# Antibody Fv mutants against a Stage 0 sporulation protein A homolog

## Target surface and starting design

The modelled binding site on the target, a Stage 0 sporulation protein A homolog, spanned helices, strands and the loops connecting them. It combined hydrophobic side chains, including several methionines, with glutamines and a few charged residues.

Target sequence: MSIRILIVDDATFMRMMIKNIVTKLGYEVVGEAENGKQAAELYSELKPDLVTMDITMPEMDGIEGVKAIKRIDPNAKIVMCSAMGQQSMVMEAIQSGAMDFIVKPFKQDRIAQAIERVMNR

Starting antibody Fv: VH: QVQLQQSGPRLVRPSQTLSLTCAISGDSVSSSSATWSWIRQSPSRGLEWLGRTYYRSSWRNDYAVSVKSRITVNPDTSRNQFTLQLNSVTPEDTALYYCAREDELTFEFGLDYWGQGTLVTVSS VL: QSALTQPASVSGSPGQSITISCTGTSSDVRILIFLTWYQQHPDKAPKVLLYYPGDRASGVSSRFSGSKSGNTASLTISGLQAEDQADYHCSSYLNIHTLVFGGGTKLTVL

Predicted structure:
Amino acid sequence: MSIRILIVDDATFMRMMIKNIVTKLGYEVVGEAENGKQAAELYSELKPDLVTMDITMPEMDGIEGVKAIKRIDPNAKIVMCSAMGQQSMVMEAIQSGAMDFIVKPFKQDRIAQAIERVMNR
Amino acid sequence: QVQLQQSGPRLVRPSQTLSLTCAISGDSVSSSSATWSWIRQSPSRGLEWLGRTYYRSSWRNDYAVSVKSRITVNPDTSRNQFTLQLNSVTPEDTALYYCAREDELTFEFGLDYWGQGTLVTVSS
Amino acid sequence: QSALTQPASVSGSPGQSITISCTGTSSDVRILIFLTWYQQHPDKAPKVLLYYPGDRASGVSSRFSGSKSGNTASLTISGLQAEDQADYHCSSYLNIHTLVFGGGTKLTVL
């Protein structure tokens, strides 16, 4: 069975880029969300194997999104997506329960490696 | 090119305050992406991070639990430097002291520039 | 006791591969995510060898590589050379406010 991924980012372009990469790697995108609140709602509905979560989003950011999903499922596997200059926010997200991170602009090999590290834990 | 130049006395008596200065060139102590740390090294304890100062909307400090009650790290924007003050020293504070920078703009988590080191002896 | 444990010493002969470990003393494996390796030659400040997740710092030979398994990070030096004789340190963040170092490892090239 293919690994089922929920993609969370407020930018349509960024969600499309991640979707194209993970689909090329053989994974299934089961949903997309634009903020942390929507991500938590879809997590409950879709029960994905992995979440990719952007940090900076309106309404509910990625750090709060991590906390919300971990309250639903303490075993949730979450990889943060970060831009340059967000080192302290990534550290906070990891402390809140995220398991790894990837950096924009996205590179296929880095995404593949991060997913493999998280899914093999 | 970032360079860190240390200065300060090399002999301090017990119960006094150890004071060291780290002058910065090629960057600003008030950089919104950098942190400025003090580290010491001794044969018995190895490398030991002591604390840091940095500017993120306001000046902030983080200190290691082991020295938190005795340490102060202060920036000096007019001289582009930062200082270490360690109060009430004992011979156990004898060590080689370093200042160092970390830059948060990259995801290279580590101290990328170091001062030359200052061996401080605490003895009567 | 440090949150990161390293062997006190390791030795090898020229041309061999050696591995230096850095193990978290807490069961929380998240300490290894921000792990950085430093090399320190005598009378010099440490310099970064490897950044997370195993990226070599500028100018570092491809003979240096990093890996992680469970609660242990490993630095591997292949094709050991005399100039590799140095102290090796790992570091990481316990939290966003606290940096820690391992106890350090002296590498002797026989």

Binder residues carry the prefix H: (heavy chain) or L: (light chain), and target residues have no prefix. Numbering is sequential along each chain. The target's helices contributed Gln87, Val90, Met91, Glu92, Ile94, Gln95, Arg110 and Arg117 to the site, and its strands contributed Ser82, Asp100, Phe101 and Val103. Loops supplied Ala83 through Gln86, Gly97 through Met99, and Arg121.

All structures and binding changes were predicted computationally, and none was confirmed by measurement. Each mutant was made from and compared with the running best, initially the starting design.

## L:Asp55→Trp

Our model suggested that L:Asp55→Trp had little effect on recognition of the target. The mutation replaced a small acidic side chain in CDR-L2 with a bulky aromatic one. Neither the starting design nor the mutant could be placed reliably on the target, so contacts could not explain why such different chemistry was tolerated. The starting design remained the running best.

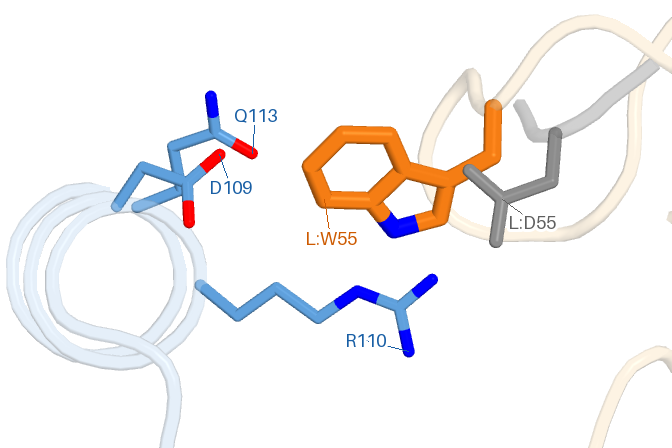
L:Asp55→Trp is shown with the old side chain in gray, the new one in orange, and target residues Asp109, Arg110 and Gln113 in blue. These views use one predicted model apiece and draw its polar contacts as dashes; a bond that most other predictions lack is treated as absent in the text.

## L:Asn95→Asp

Computed against the running best, L:Asn95→Asp was essentially flat for binding. This CDR-L3 mutation added a negative charge with little change in shape. The original asparagine had no dependable placement, while the aspartate only grazed Met91 and Gln95. Such a peripheral position may have given the charge little to interact with, and the mutation was not kept.

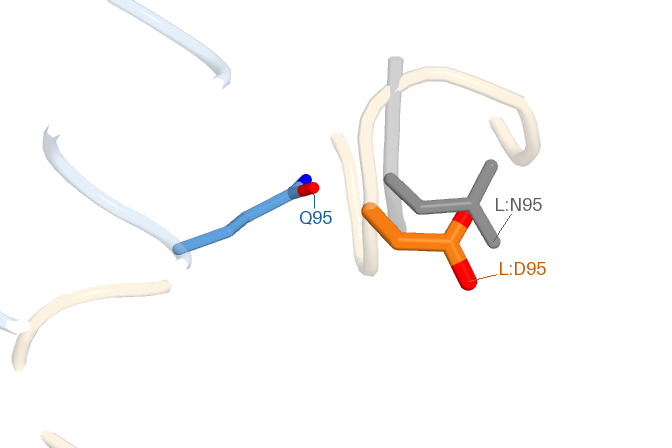
L:Asn95→Asp is shown with target residue Gln95.

## H:Phe109→Gln

H:Phe109→Gln was evaluated for its effect on binding, and the prediction was unfavorable. An aromatic ring in CDR-H3 gave way to a flexible polar amide. The binding mode was uncertain before and after, so a preference for a nonpolar side chain here could be inferred only from chemistry. H:Phe109 was retained.

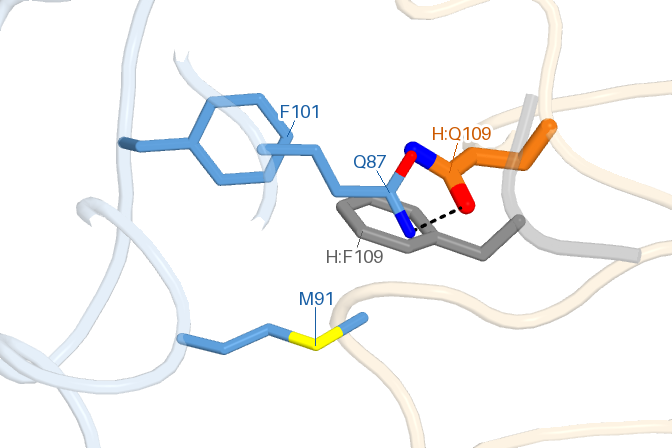
H:Phe109→Gln is shown with target residues Gln87, Met91 and Phe101.

## L:Arg30→His

On this prediction, L:Arg30→His made binding no appreciably stronger or weaker. The mutation exchanged a long, positively charged side chain in CDR-L1 for a shorter, mostly neutral ring. Neither complex was defined well enough to show whether histidine took over any role of the arginine. The running best was unchanged.

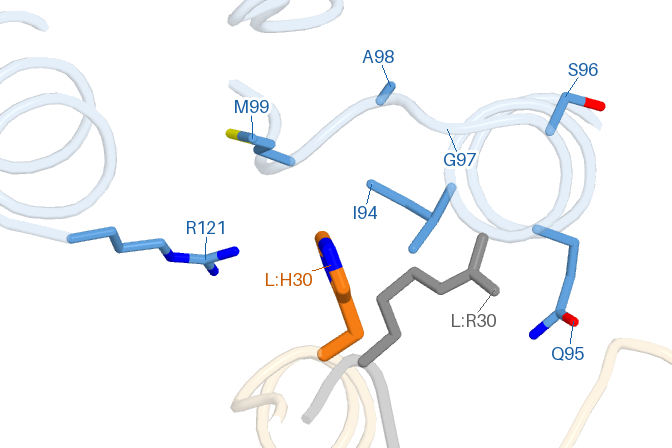
L:Arg30→His is shown with target residues Ile94 through Met99 and Arg121.

## L:Phe34→Tyr + L:Ile96→Asp

When L:Phe34→Tyr + L:Ile96→Asp was applied to the binder, predicted binding went down. Both mutations increased polarity, adding a hydroxyl in CDR-L1 and replacing a branched hydrocarbon with a carboxylate in CDR-L3. Burying either group without a partner could be costly, but no trustworthy contacts were available to support that explanation. The loss could not be assigned to either mutation alone, and both were dropped.

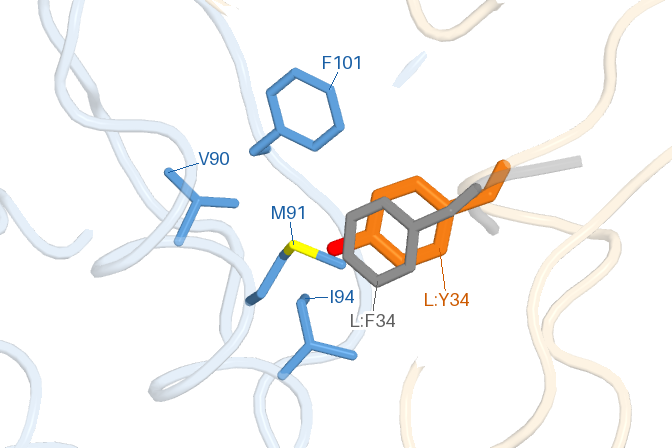
L:Phe34→Tyr is shown with target residues Val90, Met91, Ile94 and Phe101.

## L:Pro53→Trp + L:Asn95→Thr

Our model suggested that L:Pro53→Trp + L:Asn95→Thr hindered recognition of the target. The first mutation removed a backbone constraint and added bulk in CDR-L2, while the second introduced a branched side chain in CDR-L3. Either might have altered its loop's shape, but the binder's orientation was unresolved in both designs and the cause remained open. Neither mutation was carried forward.

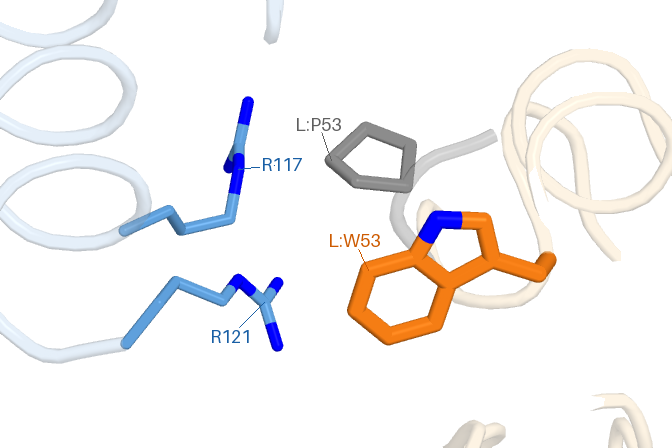
L:Pro53→Trp is shown with target residues Arg117 and Arg121, with the old binder superimposed on the new pose.

## L:Ile96→Thr

In the computed comparison with the running best, L:Ile96→Thr was about level for binding. Threonine kept the branching of isoleucine in a smaller, more polar side chain. Contacts again could not be assigned, although the outcome suggested that this CDR-L3 position tolerated modest, uncharged polarity. It did not establish whether aspartate had caused the earlier paired loss. L:Ile96 stayed in place.

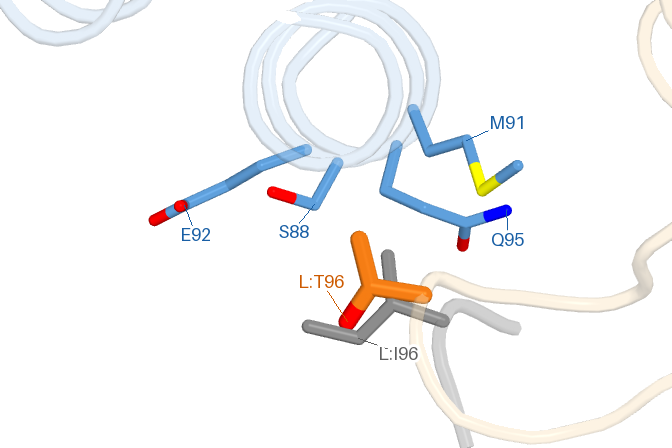
L:Ile96→Thr is shown with target residues Ser88, Met91, Glu92 and Gln95.

## H:Phe109→Tyr

H:Phe109→Tyr was assessed for its effect on binding, and the computed call was unfavorable. Tyrosine preserved the ring and added only a hydroxyl, so aromatic character alone appeared insufficient. Together with the glutamine result, this suggested that polar groups were poorly accommodated here, although no reliable structure showed why. The mutant was discarded.

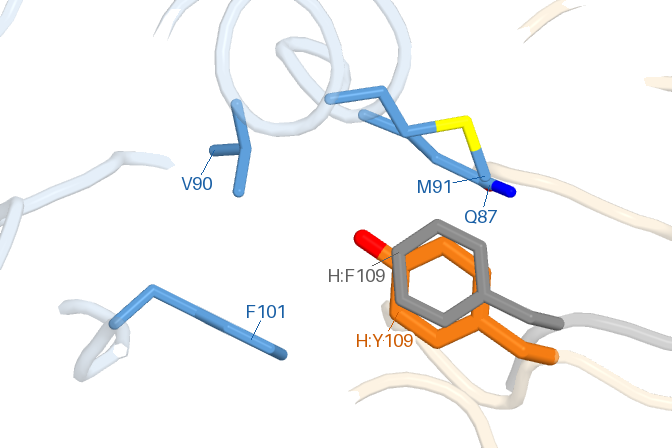
H:Phe109→Tyr is shown with target residues Gln87, Val90, Met91 and Phe101.

## H:Phe109→Asn

On this prediction, H:Phe109→Asn made binding weaker. The short amide removed most of the side chain's hydrophobic surface, and the model again settled on no clear binding mode. Glutamine, tyrosine and asparagine differed in size but all introduced polarity, making a preference for a wholly nonpolar side chain the simplest inference. The starting design remained the running best.

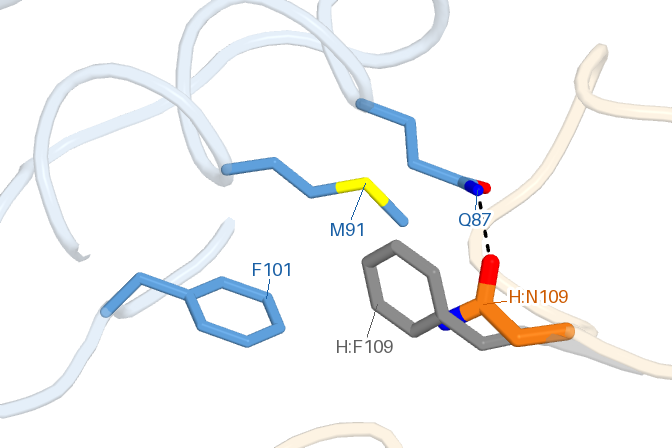
H:Phe109→Asn is shown with target residues Gln87, Met91 and Phe101.

## H:Phe107→Trp + L:Ile33→Val

With H:Phe107→Trp + L:Ile33→Val applied, predicted binding stayed roughly flat. The pair enlarged an aromatic residue in CDR-H3 and shortened an aliphatic one in CDR-L1, leaving both hydrophobic. The contacts were too uncertain to interpret, and two neutral mutations could not be distinguished from opposing effects that cancelled. Neither was adopted.

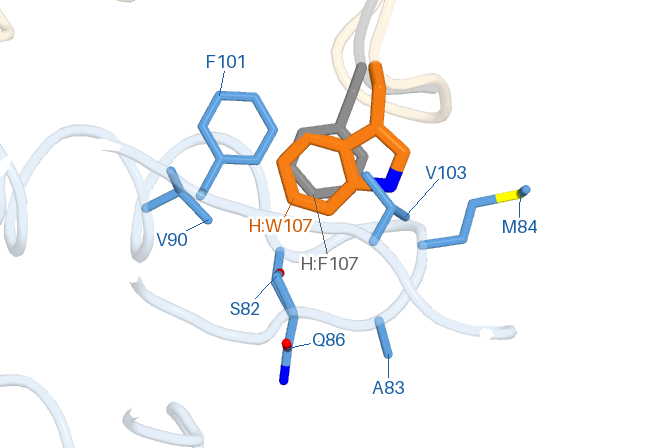
H:Phe107→Trp is shown with target residues Ser82, Ala83, Met84, Gln86, Val90, Phe101 and Val103.

## H:Leu105→His

Our model suggested that H:Leu105→His enhanced recognition of the target. Whereas the leucine design could not be positioned with confidence, the mutant placed this CDR-H3 histidine against Met84. An imidazole ring can rest on a methionine while leaving its polar edge available to water, which may have suited this target loop. Without contacts for leucine, that explanation remained tentative. The mutant became the running best.

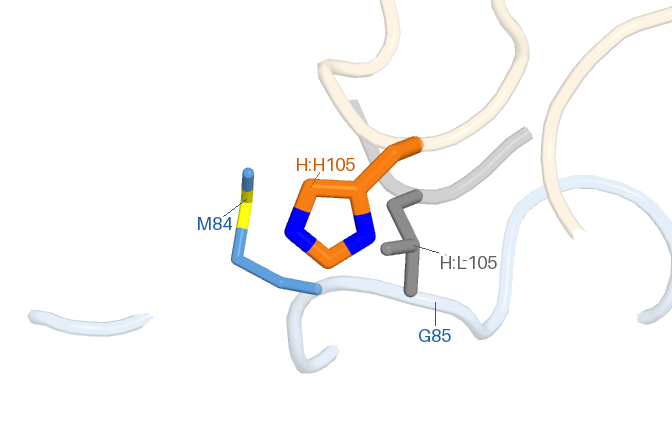
H:Leu105→His is shown with target residues Met84 and Gly85.

## H:Glu102→Lys

Computed against the running best, H:Glu102→Lys was strongly positive for binding. The CDR-H3 glutamate had made only marginal contact with Gln87, whereas the lysine formed a hydrogen bond to it. The backbone of H:Thr106 also gained a hydrogen bond to Gln87, while H:Glu104 lost its packing against that residue.

Lysine offered a longer reach and a hydrogen-bond donor, and it reduced the negative charge of a loop that also held H:Asp103, H:Glu104 and H:Glu108. The large gain may therefore have reflected both the direct bond and a better arrangement of the loop around Gln87. The mutation was carried forward alongside H:His105.

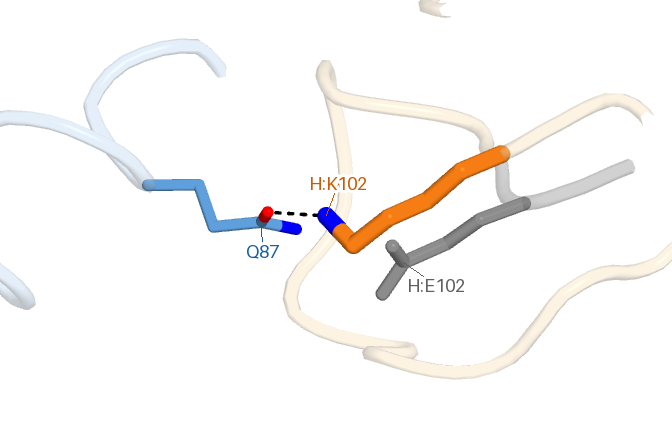
H:Glu102→Lys is shown with target residue Gln87.

## H:Phe107→Met + L:Val29→Tyr

H:Phe107→Met + L:Val29→Tyr was evaluated for its effect on binding, and the prediction was favorable. H:Phe107 had lain against Ala83, Met84, Gln86, Gln87, Val90, Phe101 and Val103, and methionine kept these contacts except for Ala83 and Phe101. In CDR-L1, L:Val29 had scarcely reached Arg121. Tyrosine packed against Ala98, Met99 and Arg121 and hydrogen-bonded to the backbone of Gly97 and Ala98.

Elsewhere, H:Glu104 regained its contact with Gln87, the H:Glu108 backbone formed a hydrogen bond to Gln87, and L:Phe34 met Val90, while H:His105 lost its packing against Met84. The longer tyrosine may have anchored the light chain, and the flexible methionine may have let CDR-H3 settle, but neither mutation was tested alone. Both entered the running best.

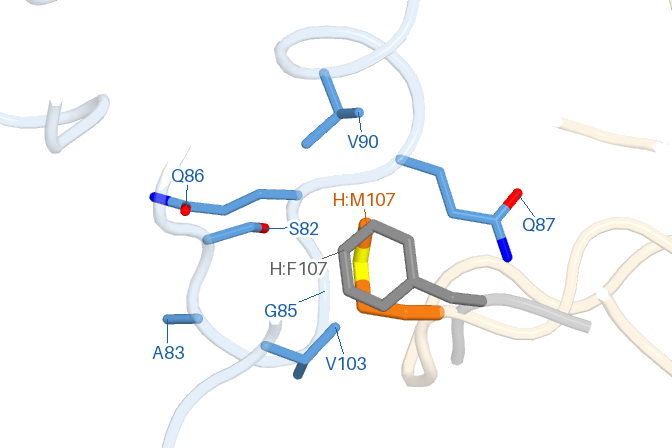
H:Phe107→Met is shown with target residues Ser82, Ala83, Gly85, Gln86, Gln87, Val90 and Val103.

## L:Tyr29→Arg

On this prediction, L:Tyr29→Arg left binding much the same. Arginine gave up the tyrosine's contacts with Gly97, Ala98 and Met99, but still packed against Arg121 and formed a hydrogen bond to its backbone. L:Ile33 also gained contact with Met99. These additions may have offset both the lost interactions and the close approach of like charges on L:Arg29 and Arg121. The running best kept L:Tyr29.

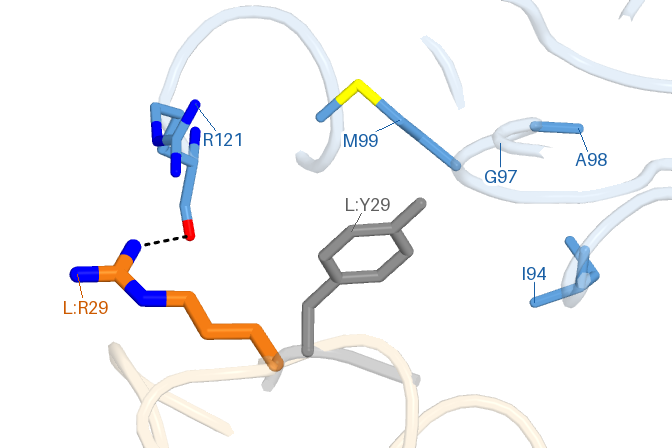
L:Tyr29→Arg is shown with target residues Ile94, Gly97, Ala98, Met99 and Arg121.

## H:Lys102→Ser + L:Asp55→Lys

When H:Lys102→Ser + L:Asp55→Lys was applied, predicted binding fell. The short serine only brushed Gln87, to which lysine had hydrogen-bonded. L:Asp55 had formed a salt bridge with Arg110, whereas L:Lys55 made no persistent target contact. The backbone hydrogen bonds from H:Asp103 and H:Thr106 to Gln87 also disappeared, as did the packing of H:Thr106 against Met84.

New contacts of H:His105 with Met84 and Gly85, and of L:Pro53 with Arg117, apparently did not compensate. A looser hold on Gln87 and the charge reversal near Arg110 were both plausible causes, and their effects could not be separated. The pair was rejected.

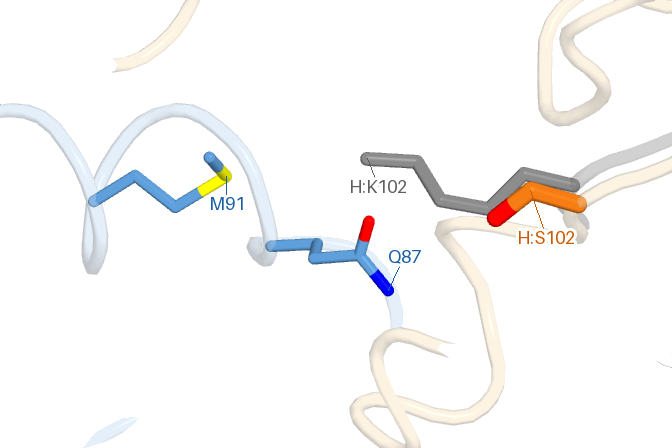
H:Lys102→Ser is shown with target residues Gln87 and Met91.

## Final design

The best design overall carried H:Glu102→Lys + H:Leu105→His + H:Phe107→Met + L:Val29→Tyr. It ranked far above the starting design in predicted binding, and its interface was modelled with confidence.

Final sequence: VH: QVQLQQSGPRLVRPSQTLSLTCAISGDSVSSSSATWSWIRQSPSRGLEWLGRTYYRSSWRNDYAVSVKSRITVNPDTSRNQFTLQLNSVTPEDTALYYCARKDEHTMEFGLDYWGQGTLVTVSS VL: QSALTQPASVSGSPGQSITISCTGTSSDYRILIFLTWYQQHPDKAPKVLLYYPGDRASGVSSRFSGSKSGNTASLTISGLQAEDQADYHCSSYLNIHTLVFGGGTKLTVL

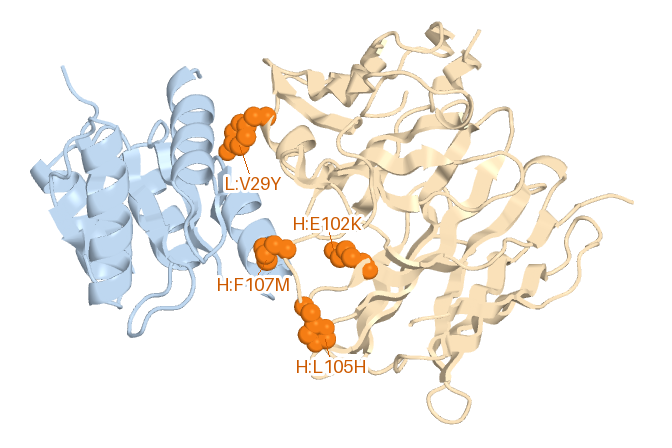
The whole final complex is shown with the target in pale blue, the binder in pale orange, and the side chains that differ from the start as orange spheres.

## What this target wants from a binder

The predictions favored a CDR-H3 organized around Gln87. H:Lys102, which gave the largest gain, supplied a long hydrogen-bond donor, supported by backbone bonds from H:Asp103, H:Thr106 and H:Glu108. Histidine was preferred to leucine at H:105, although its final hydrogen bond to Gly85 involved only backbone atoms. Nonpolar side chains completed this region, with H:Met107 against Met84, Val90 and Val103, and H:Phe109 against Met91 and Phe101.

In the light chain, the favored design covered the hydrophobic patch of Val90, Met91, Ile94 and Phe101 with L:Ile33, L:Phe34, L:Tyr93 and L:Ile96. Polar contacts surrounded it: L:Arg30 bonded to the Gln95 backbone, L:Tyr52 bonded to Asp100 and Arg117, and L:Asp55 paired with Arg110, although replacing that aspartate with tryptophan had been neutral in the starting design. At L:29, tyrosine and arginine performed similarly, suggesting that a long side chain able to hydrogen-bond to the target backbone was suitable.

The predictions argued against polar replacements for H:Phe109 and against glutamate at H:102. They also disfavored, as pairs only, L:Phe34→Tyr + L:Ile96→Asp, L:Pro53→Trp + L:Asn95→Thr, and H:Lys102→Ser + L:Asp55→Lys. Overall, they favored nonpolar coverage of Met91 and Phe101 beside an intact hydrogen-bond network around Gln87.